Recognition of a Clostridial BlaI-Family Regulator by a Nanobody

The target was a Clostridium transcriptional regulator of the BlaI/MecI/CopY family, whose members are DNA-binding repressors.

Target sequence: MMDLKKLPQTELEVMNLIWSNEETLSTNQVAEIITLQKGWKAGTTATLLKRLIKKDFLSAEKRGKQFYYFPKVEEKEYKSLETKEFLKNIHGNSLTSLVSMLHDTKDILSDEDLEKLDRMIKNR

Starting nanobody sequence: QLQLVESGGGLVQAGGSMRLSCAASGSSSNYATGWHRQAPGKQRELVAAITDYKTFYDDSVKGRFTISRDNTKNTVYLQMNSLKVEDTAVYYCARVEKLRDGEAYWGQGTQVTVSS

A model of the two together, with the target as the first chain:
Amino acid sequence: MMDLKKLPQTELEVMNLIWSNEETLSTNQVAEIITLQKGWKAGTTATLLKRLIKKDFLSAEKRGKQFYYFPKVEEKEYKSLETKEFLKNIHGNSLTSLVSMLHDTKDILSDEDLEKLDRMIKNR
Amino acid sequence: QLQLVESGGGLVQAGGSMRLSCAASGSSSNYATGWHRQAPGKQRELVAAITDYKTFYDDSVKGRFTISRDNTKNTVYLQMNSLKVEDTAVYYCARVEKLRDGEAYWGQGTQVTVSS
Repeated sequence: MMDLKKLPQTELEVMNLIWSNEETLSTNQVAEIITLQKGWKAGTTATLLKRLIKKDFLSAEKRGKQFYYFPKVEEKEYKSLETKEFLKNIHGNSLTSLVSMLHDTKDILSDEDLEKLDRMIKNR
Repeated sequence: QLQLVESGGGLVQAGGSMRLSCAASGSSSNYATGWHRQAPGKQRELVAAITDYKTFYDDSVKGRFTISRDNTKNTVYLQMNSLKVEDTAVYYCARVEKLRDGEAYWGQGTQVTVSS
């Protein structure tokens, strides 16, 4: 059984790029886009990719002289982990506490967001 | 020496279209180019990028913006359609070259203003 670990934000940025693309990306492609997006040097991105492989978030396949990266953890799976940990650690596993806070905190949600949430609750 | 010059900015009505150009002086065929924007009071964000192998788009512009490259003119374009007031920003191009250890070069920026 694979135990998912919460990622540091830097590693999460790399995973977000990989999850957002349907096609597999090489080391160079990941590094180029991350440099454009965040300003990190290519060596930093290569190090983060190695860490993600060690954490079982990615696997790598050598195609010719380049490595290509495949997610082993899907985005929905990771979001579920983060949501469960947040509910546990901040709201004491109280779904009512979480929903109440989202409803009562206007700076987090727009009026449109609140309307959508209310409709989702009513249309069970 | 690599220099990037943006052009094509200006004023446009919401729903309209505009094409930005990023011309580079200098040589390299193995590069990635990104278009970034910075609205007043906001952080600069990457909205589109093109490499030899892939295009990338931020979700806020996907389906409306198209990045393309003309290697014969050493120029990268950003075609912006269905423009919204929230697209108003200074647009910058940046270029990453493999020969320079993956560091980015930046242009001076061009203003895009979308009026309602």

The site was mostly helical. Target residues Gln29, Glu32, Ile33, Thr35, Leu36 and Gln37 lay along one helix, with Leu17 and Ser20 in another and Asn21, Glu23, Leu25 and Lys41 in loops. Numbering is sequential along each chain rather than by an antibody scheme, and residues not assigned to the target belong to the nanobody.

All structures and outcomes were computed, and none was checked by experiment. Each mutant was compared with the parent sequence, the best design up to that point, and replaced it only if predicted to be better.

The first mutant combined Y53L, V96S and E103Y. Val96 in CDR3 had rested against target Thr35 and Leu36, while Tyr53 in CDR2 and Glu103 in CDR3 only grazed target Gln29 and Lys41, respectively. The mutations were predicted to leave the nanobody far less able to bind. No reliable complex emerged, perhaps because serine is a poor partner for a nonpolar leucine.

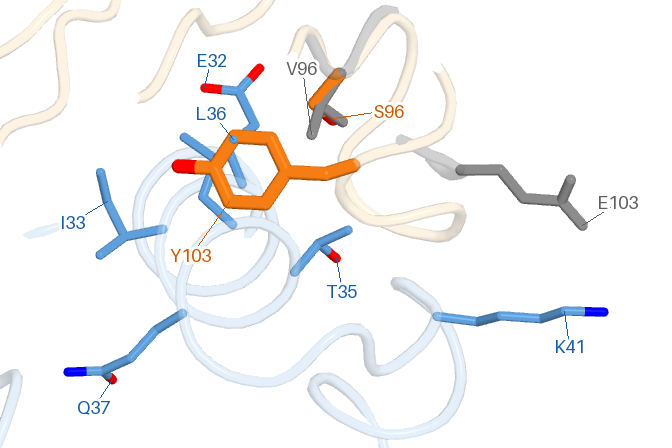
V96S and E103Y, overlaid on the parent pose, with old side chains in gray, new ones in orange and target residues, including Thr35, Leu36 and Lys41, in blue. Dashes in these pictures mark polar contacts in a single prediction; a bond that most other predictions lack is treated as absent in the text.

G34A, A94S, D101N and G102A altered light contacts: Gly34 in CDR1 and Ala94 in CDR3 with target Leu36, Asp101 with target Ala42, and Gly102 with target Thr35. For the modelled complex, this was a strongly affinity-reducing change. The mutant could not be placed with confidence, and such faint original contacts did not explain why.

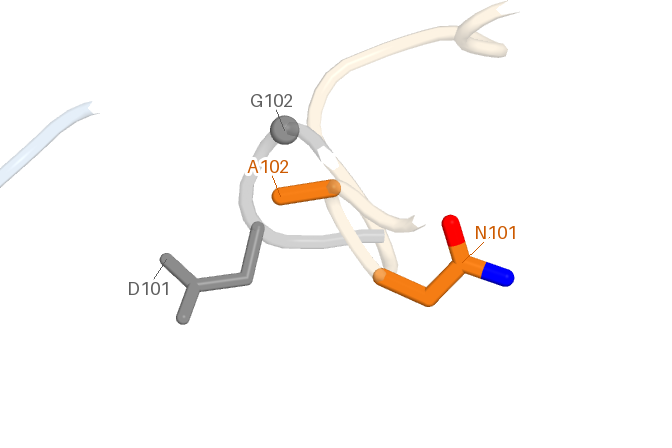
G102A and D101N, overlaid on the parent pose, with no target residue near enough to draw.

T51G, K54R and A94L involved two CDR2 residues, Thr51 against target Ile33 and Lys54 against target Leu25, along with Ala94 near target Leu36. With these mutations, recognition was expected to deteriorate. The binding geometry became uncertain, possibly because glycine left nothing to cover target Ile33.

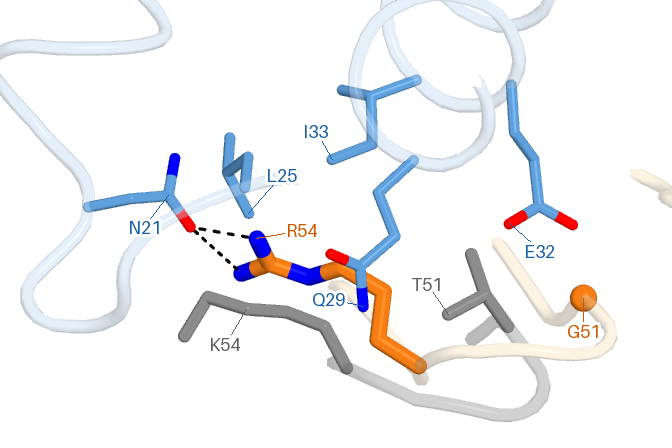
K54R and T51G beside target Leu25, Gln29 and Ile33.

In A49Y, Y53H and G102S, the replaced residues were all marginal, with Ala49 of CDR2 brushing target Ile33 and Leu36, Tyr53 near target Gln29, and Gly102 near target Thr35. The result was a predicted loss of affinity. Without a dependable structure, no single mutation could be blamed.

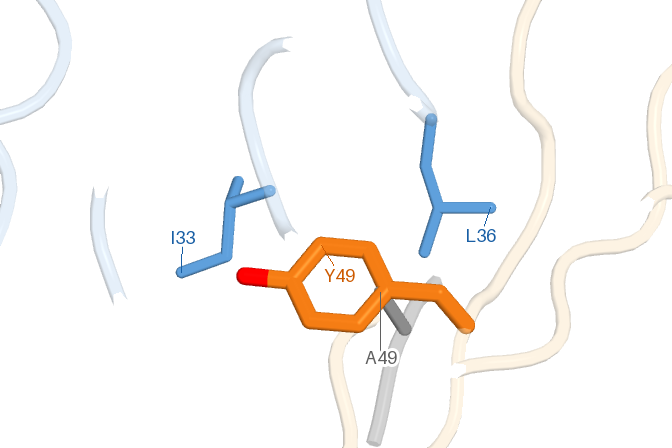
A49Y beside target Ile33 and Leu36.

A32I, T33M, Y53L and G102N again changed the peripheral Tyr53 and Gly102, this time with Ala32 and Thr33 of CDR1, which lay against target Glu32 and just reached target Leu36, respectively. The mutant was computed to be less able to bind. It found no convincing orientation, and the added bulk in CDR1 may have crowded the helix.

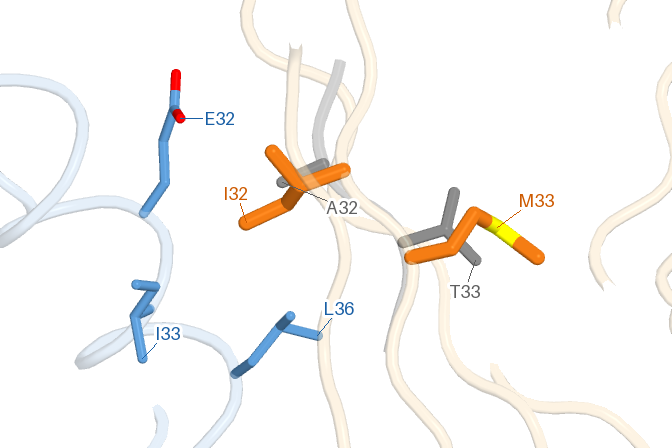
A32I and T33M beside target Glu32, Ile33 and Leu36.

A49Y, Y53R, K54S and A94L came next. Lys54 had leaned on target Leu25, whereas the other three residues only skimmed target Gln29, Ile33 or Leu36. Together they made an affinity-enhancing change in the model, and this mutant became the parent sequence. The nanobody shifted, with Tyr49 packing against target Ile33 and Leu36, and Leu94 and Ala32 also meeting that leucine. Arg53 formed a salt bridge to target Glu23 and lay along target Gln29, while Ser54 had no steady partner. Filling space around the nonpolar patch and pairing a charge probably outweighed the packing lost by His36, Leu46 and Phe56.

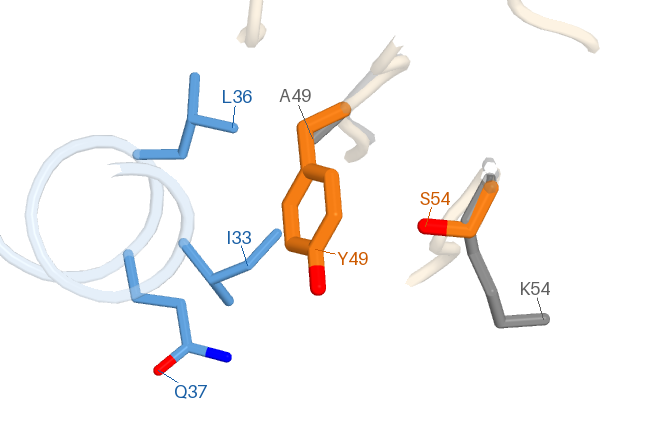
K54S and A49Y, with the old nanobody overlaid on the new pose and target Ile33, Leu36 and Gln37 drawn.

R53G and V96L replaced the arginine paired with target Glu23 and the valine on target Thr35 and Leu36. Recognition was predicted to worsen if both were made. Leu96 kept the valine's contacts and added target Glu32, but Gly53 made no lasting contact. In this setting, the lost salt bridge apparently mattered more than the extra packing.

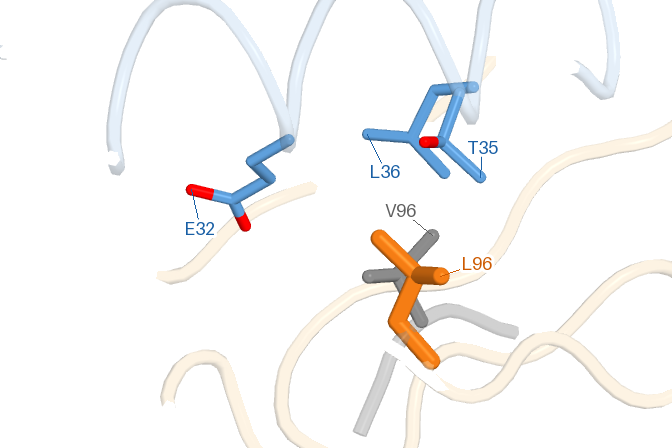
V96L beside target Glu32, Thr35 and Leu36.

A32W and V96T changed two residues bearing on target Leu36, with Ala32 also touching target Glu32 and Val96 touching target Thr35. A large loss of predicted affinity followed. No credible complex formed, suggesting that tryptophan was too large, threonine too polar, or both.

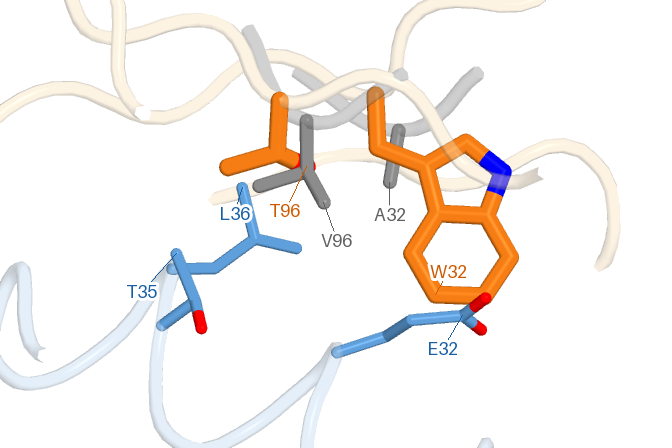
A32W and V96T beside target Glu32, Thr35 and Leu36.

Y49A, R53G and V96L repeated the earlier pair of mutations while also removing the tyrosine from target Ile33 and Leu36. The combination was predicted to leave the nanobody better able to bind, and it became the parent sequence. The pose moved again. Ala49 and Gly53 made little contact, but Leu96 held target Thr35 and Leu36, and framework Leu46 regained the latter. Ser54 hydrogen-bonded to target Glu23, and Asp52 made a backbone hydrogen bond with target Gln29. Only Y49A separated this mutant from the unfavorable pair, so the small side chain seems to have let the nanobody settle differently.

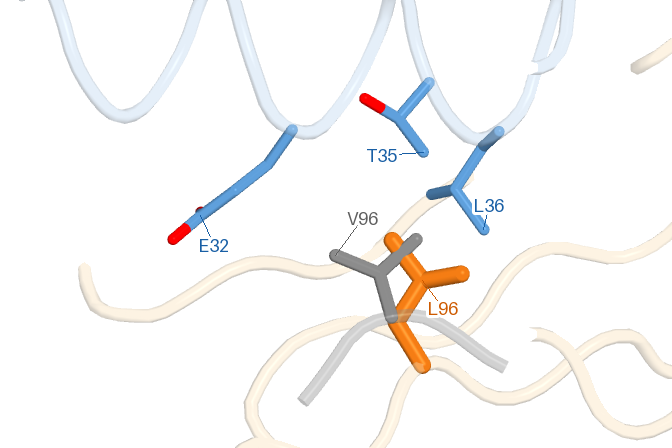
V96L with target Glu32, Thr35 and Leu36.

A32G, S54K, L94V and L96I affected Ala32 on target Glu32, Ser54 on target Glu23 and Gln29, and both CDR3 leucines on target Leu36. In the computed complex, the change was affinity-reducing. Lys54 formed a salt bridge to target Glu23 and reached target Leu25, and Val94 and Ile96 still packed, but Gly32 let go of target Glu32. The new charge pair presumably could not offset a poorer overall fit.

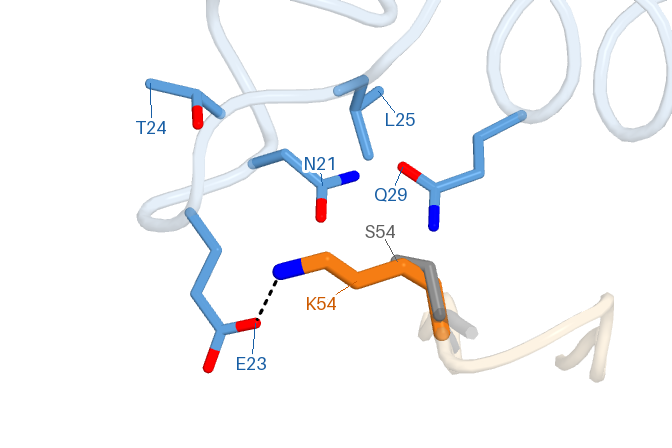
S54K beside target Glu23, Leu25 and Gln29.

S54N and T55N altered two residues hydrogen-bonded to target Glu23, in the case of Thr55 through a backbone bond. With both in place, recognition was expected to decline. Asn54 rested on target Leu25 and Gln29, and Asn55 scarcely reached target Asn21. The disappearance of both hydrogen bonds was the likely cost.

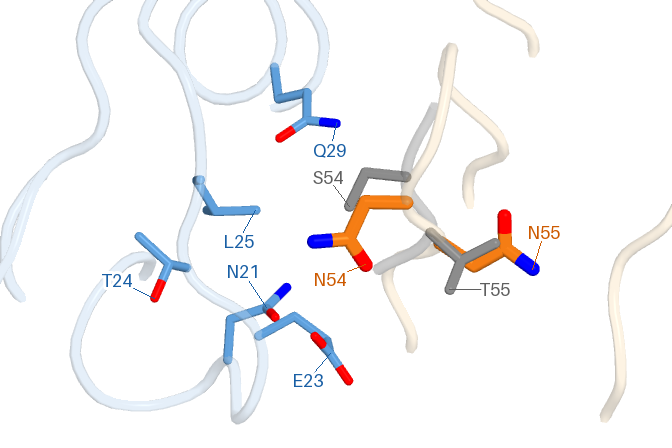
S54N and T55N beside target Asn21, Glu23, Leu25 and Gln29.

G53Y and T55Q replaced the glycine skirting target Gln29 and the threonine bonded to target Glu23. Predicted affinity fell sharply, and the nanobody could not be reliably positioned. Tyr53 had been accommodated in the starting design, so it may have conflicted with the shifted pose, although its effect was not isolated.

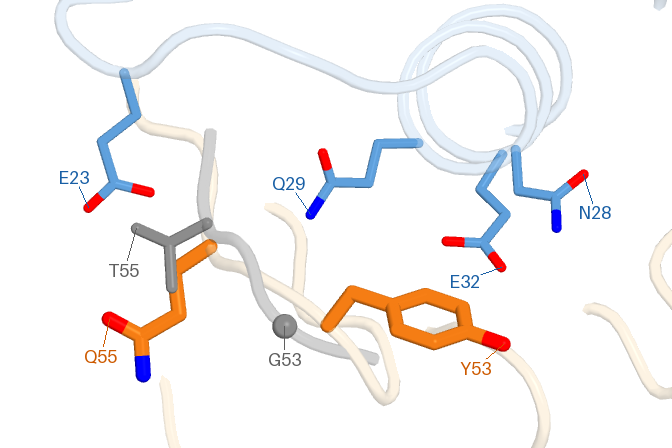
G53Y and T55Q beside target Glu23, Asn28, Gln29 and Glu32.

Y31H, G53K, F56Y and L96Y spanned all three CDRs. Tyr31 had contacted target Glu32, Gly53 had grazed target Gln29, Phe56 had covered target Leu17 and Ile33, and Leu96 had met target Thr35 and Leu36. The mutant was modelled as less able to bind. Tyr56 kept its packing and Lys53 stayed peripheral, but His31 disengaged, Tyr96 lost target Leu36, and the Asp52 and Ser54 hydrogen bonds vanished. An aromatic ring at 96 may have been too large to seat properly.

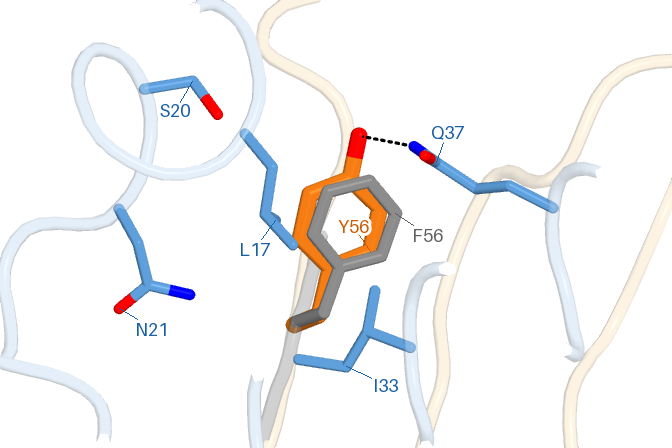
F56Y beside target Leu17, Ser20, Asn21 and Ile33.

T33S and F56Y modified the threonine at the edge of target Leu36 and the ring on target Leu17 and Ile33. This was computed to be an affinity-enhancing change, and the mutant became the parent sequence. Both new residues kept the old contacts, while Leu96 additionally reached target Glu32. A subtle adjustment of fit was plausible, but the contacts did not show which mutation was responsible.

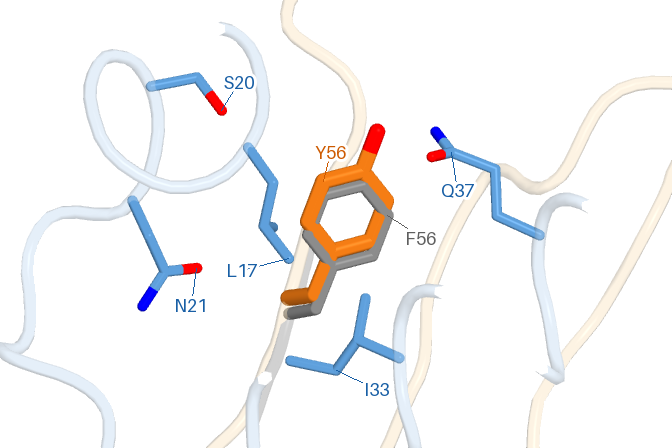
F56Y with target Leu17, Ser20, Asn21 and Ile33.

T51S, Y56F and L94A trimmed Thr51 on target Ile33, Tyr56 on target Leu17 and Ile33, and Leu94 on target Leu36. Recognition was predicted to continue essentially unaltered, so the parent sequence was retained. Phe56 packed as before, and Ala94 nearly lost contact. However, Ser51 hydrogen-bonded to target Gln29 and Glu32, Ser54 bonded to target Gln29, and Asp101 engaged target Lys41 and Ala42. These gains may have balanced the lost packing.

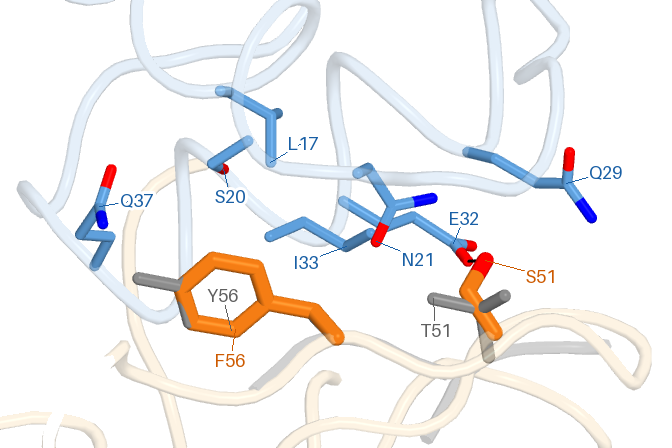
Y56F and T51S beside target Leu17, Gln29, Glu32 and Ile33.

S54K, Y56F and L96V restored three starting residues, replacing the serine bonded to target Glu23, the tyrosine on target Leu17 and Ile33, and the leucine spanning target Glu32, Thr35 and Leu36. The predicted loss of affinity was large. Phe56 kept the ring's contacts, and Lys54 and Lys98 formed salt bridges to target Glu23 and Glu32, respectively. Yet Val96 fell short of target Glu32, and Asp52 now lay close to that like charge. Repulsion and reduced packing may have outweighed the ion pairs.

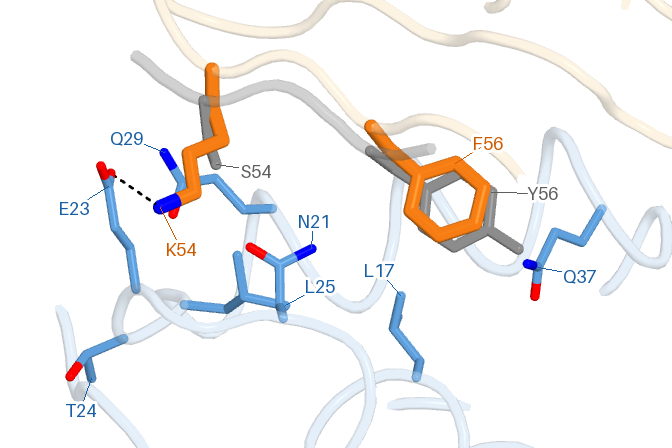
Y56F and S54K beside target Leu17, Glu23, Leu25 and Gln29.

S33F and T55Q enlarged Ser33, in slight contact with target Leu36, and Thr55, which by then only brushed target Asn21 and Glu23. The nanobody was expected to be about as able to bind as before, and the parent sequence stood. Asp101 picked up target Lys41 and Ala42, but both new side chains remained peripheral, which probably explained their tolerance.

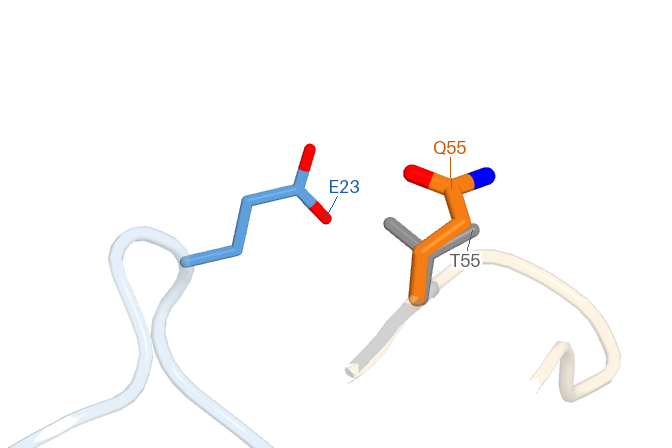
T55Q beside target Glu23.

T51R and S54K put long, positive side chains where Thr51 had met target Ile33 and Ser54 had met target Glu23 and Gln29. The change was modelled as severely affinity-reducing. No trustworthy pose remained, and the two residues may have been too bulky despite the acidic groups nearby.

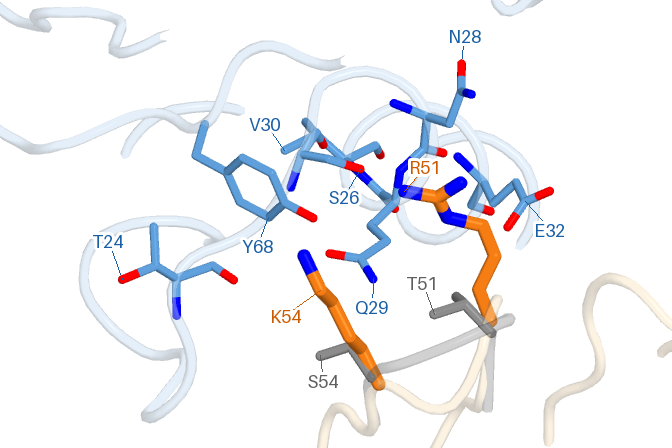
T51R and S54K, overlaid on the parent pose, near target Thr24, Gln29, Val30 and Glu32.

S33F and G34F placed rings at two CDR1 positions that had lightly touched target Leu36. With both made, recognition was predicted to deteriorate greatly, and no clear binding mode was found. Because Phe33 had been tolerated earlier, a collision caused by Phe34 was the likelier explanation.

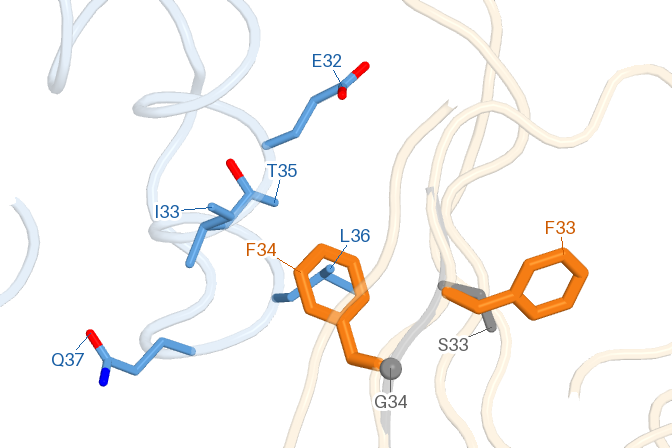
G34F and S33F, overlaid on the parent pose, near target Ile33, Thr35 and Leu36.

The best design overall was the parent sequence established by T33S and F56Y. It differed from the start by T33S, Y53G, K54S, F56Y, A94L and V96L, and was predicted to bind far better, although its interface was modelled with only moderate confidence.

Final nanobody sequence: QLQLVESGGGLVQAGGSMRLSCAASGSSSNYASGWHRQAPGKQRELVAAITDGSTYYDDSVKGRFTISRDNTKNTVYLQMNSLKVEDTAVYYCLRLEKLRDGEAYWGQGTQVTVSS

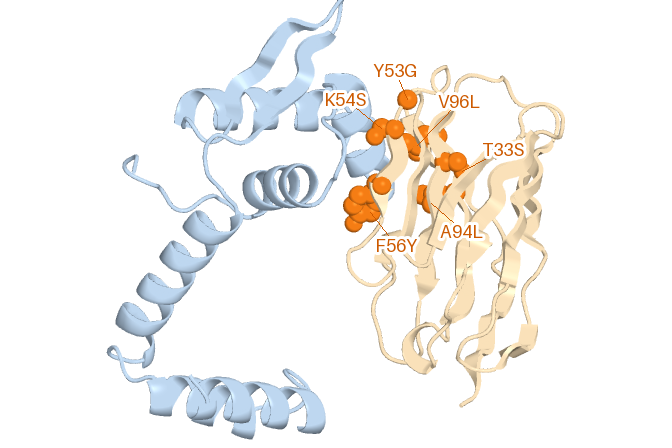
The whole final complex, with the target in pale blue, the nanobody in pale orange and side chains that differ from the start as orange spheres.

Taken together, the predictions favored aliphatic packing around target Leu36, supplied by Leu46, Leu94 and Leu96, with framework His36 hydrogen-bonded to its backbone. Leucine at 96 also spanned target Glu32 and Thr35, whereas Leu94 could be given up when other contacts appeared. The neighboring patch of target Leu17 and Ile33 suited an aromatic ring at 56, supported by Thr51. At the polar rim, the models favored compact hydrogen bonding, with Ser54 to target Glu23 and backbone bonds linking Asp52 to target Gln29 and Lys62 to target Ser20.

The predictions also favored keeping Ala32 and Gly34, a short side chain at 51, and small residues at 49 and 53 together, while 33 and 55 could accept larger ones. They disfavored mutants carrying bulk at 32, 34 or 51, a polar or aromatic residue at 96, or a long basic residue at 54, although these mutations always came with others. Close fit against the helix appeared to count for more than additional salt bridges.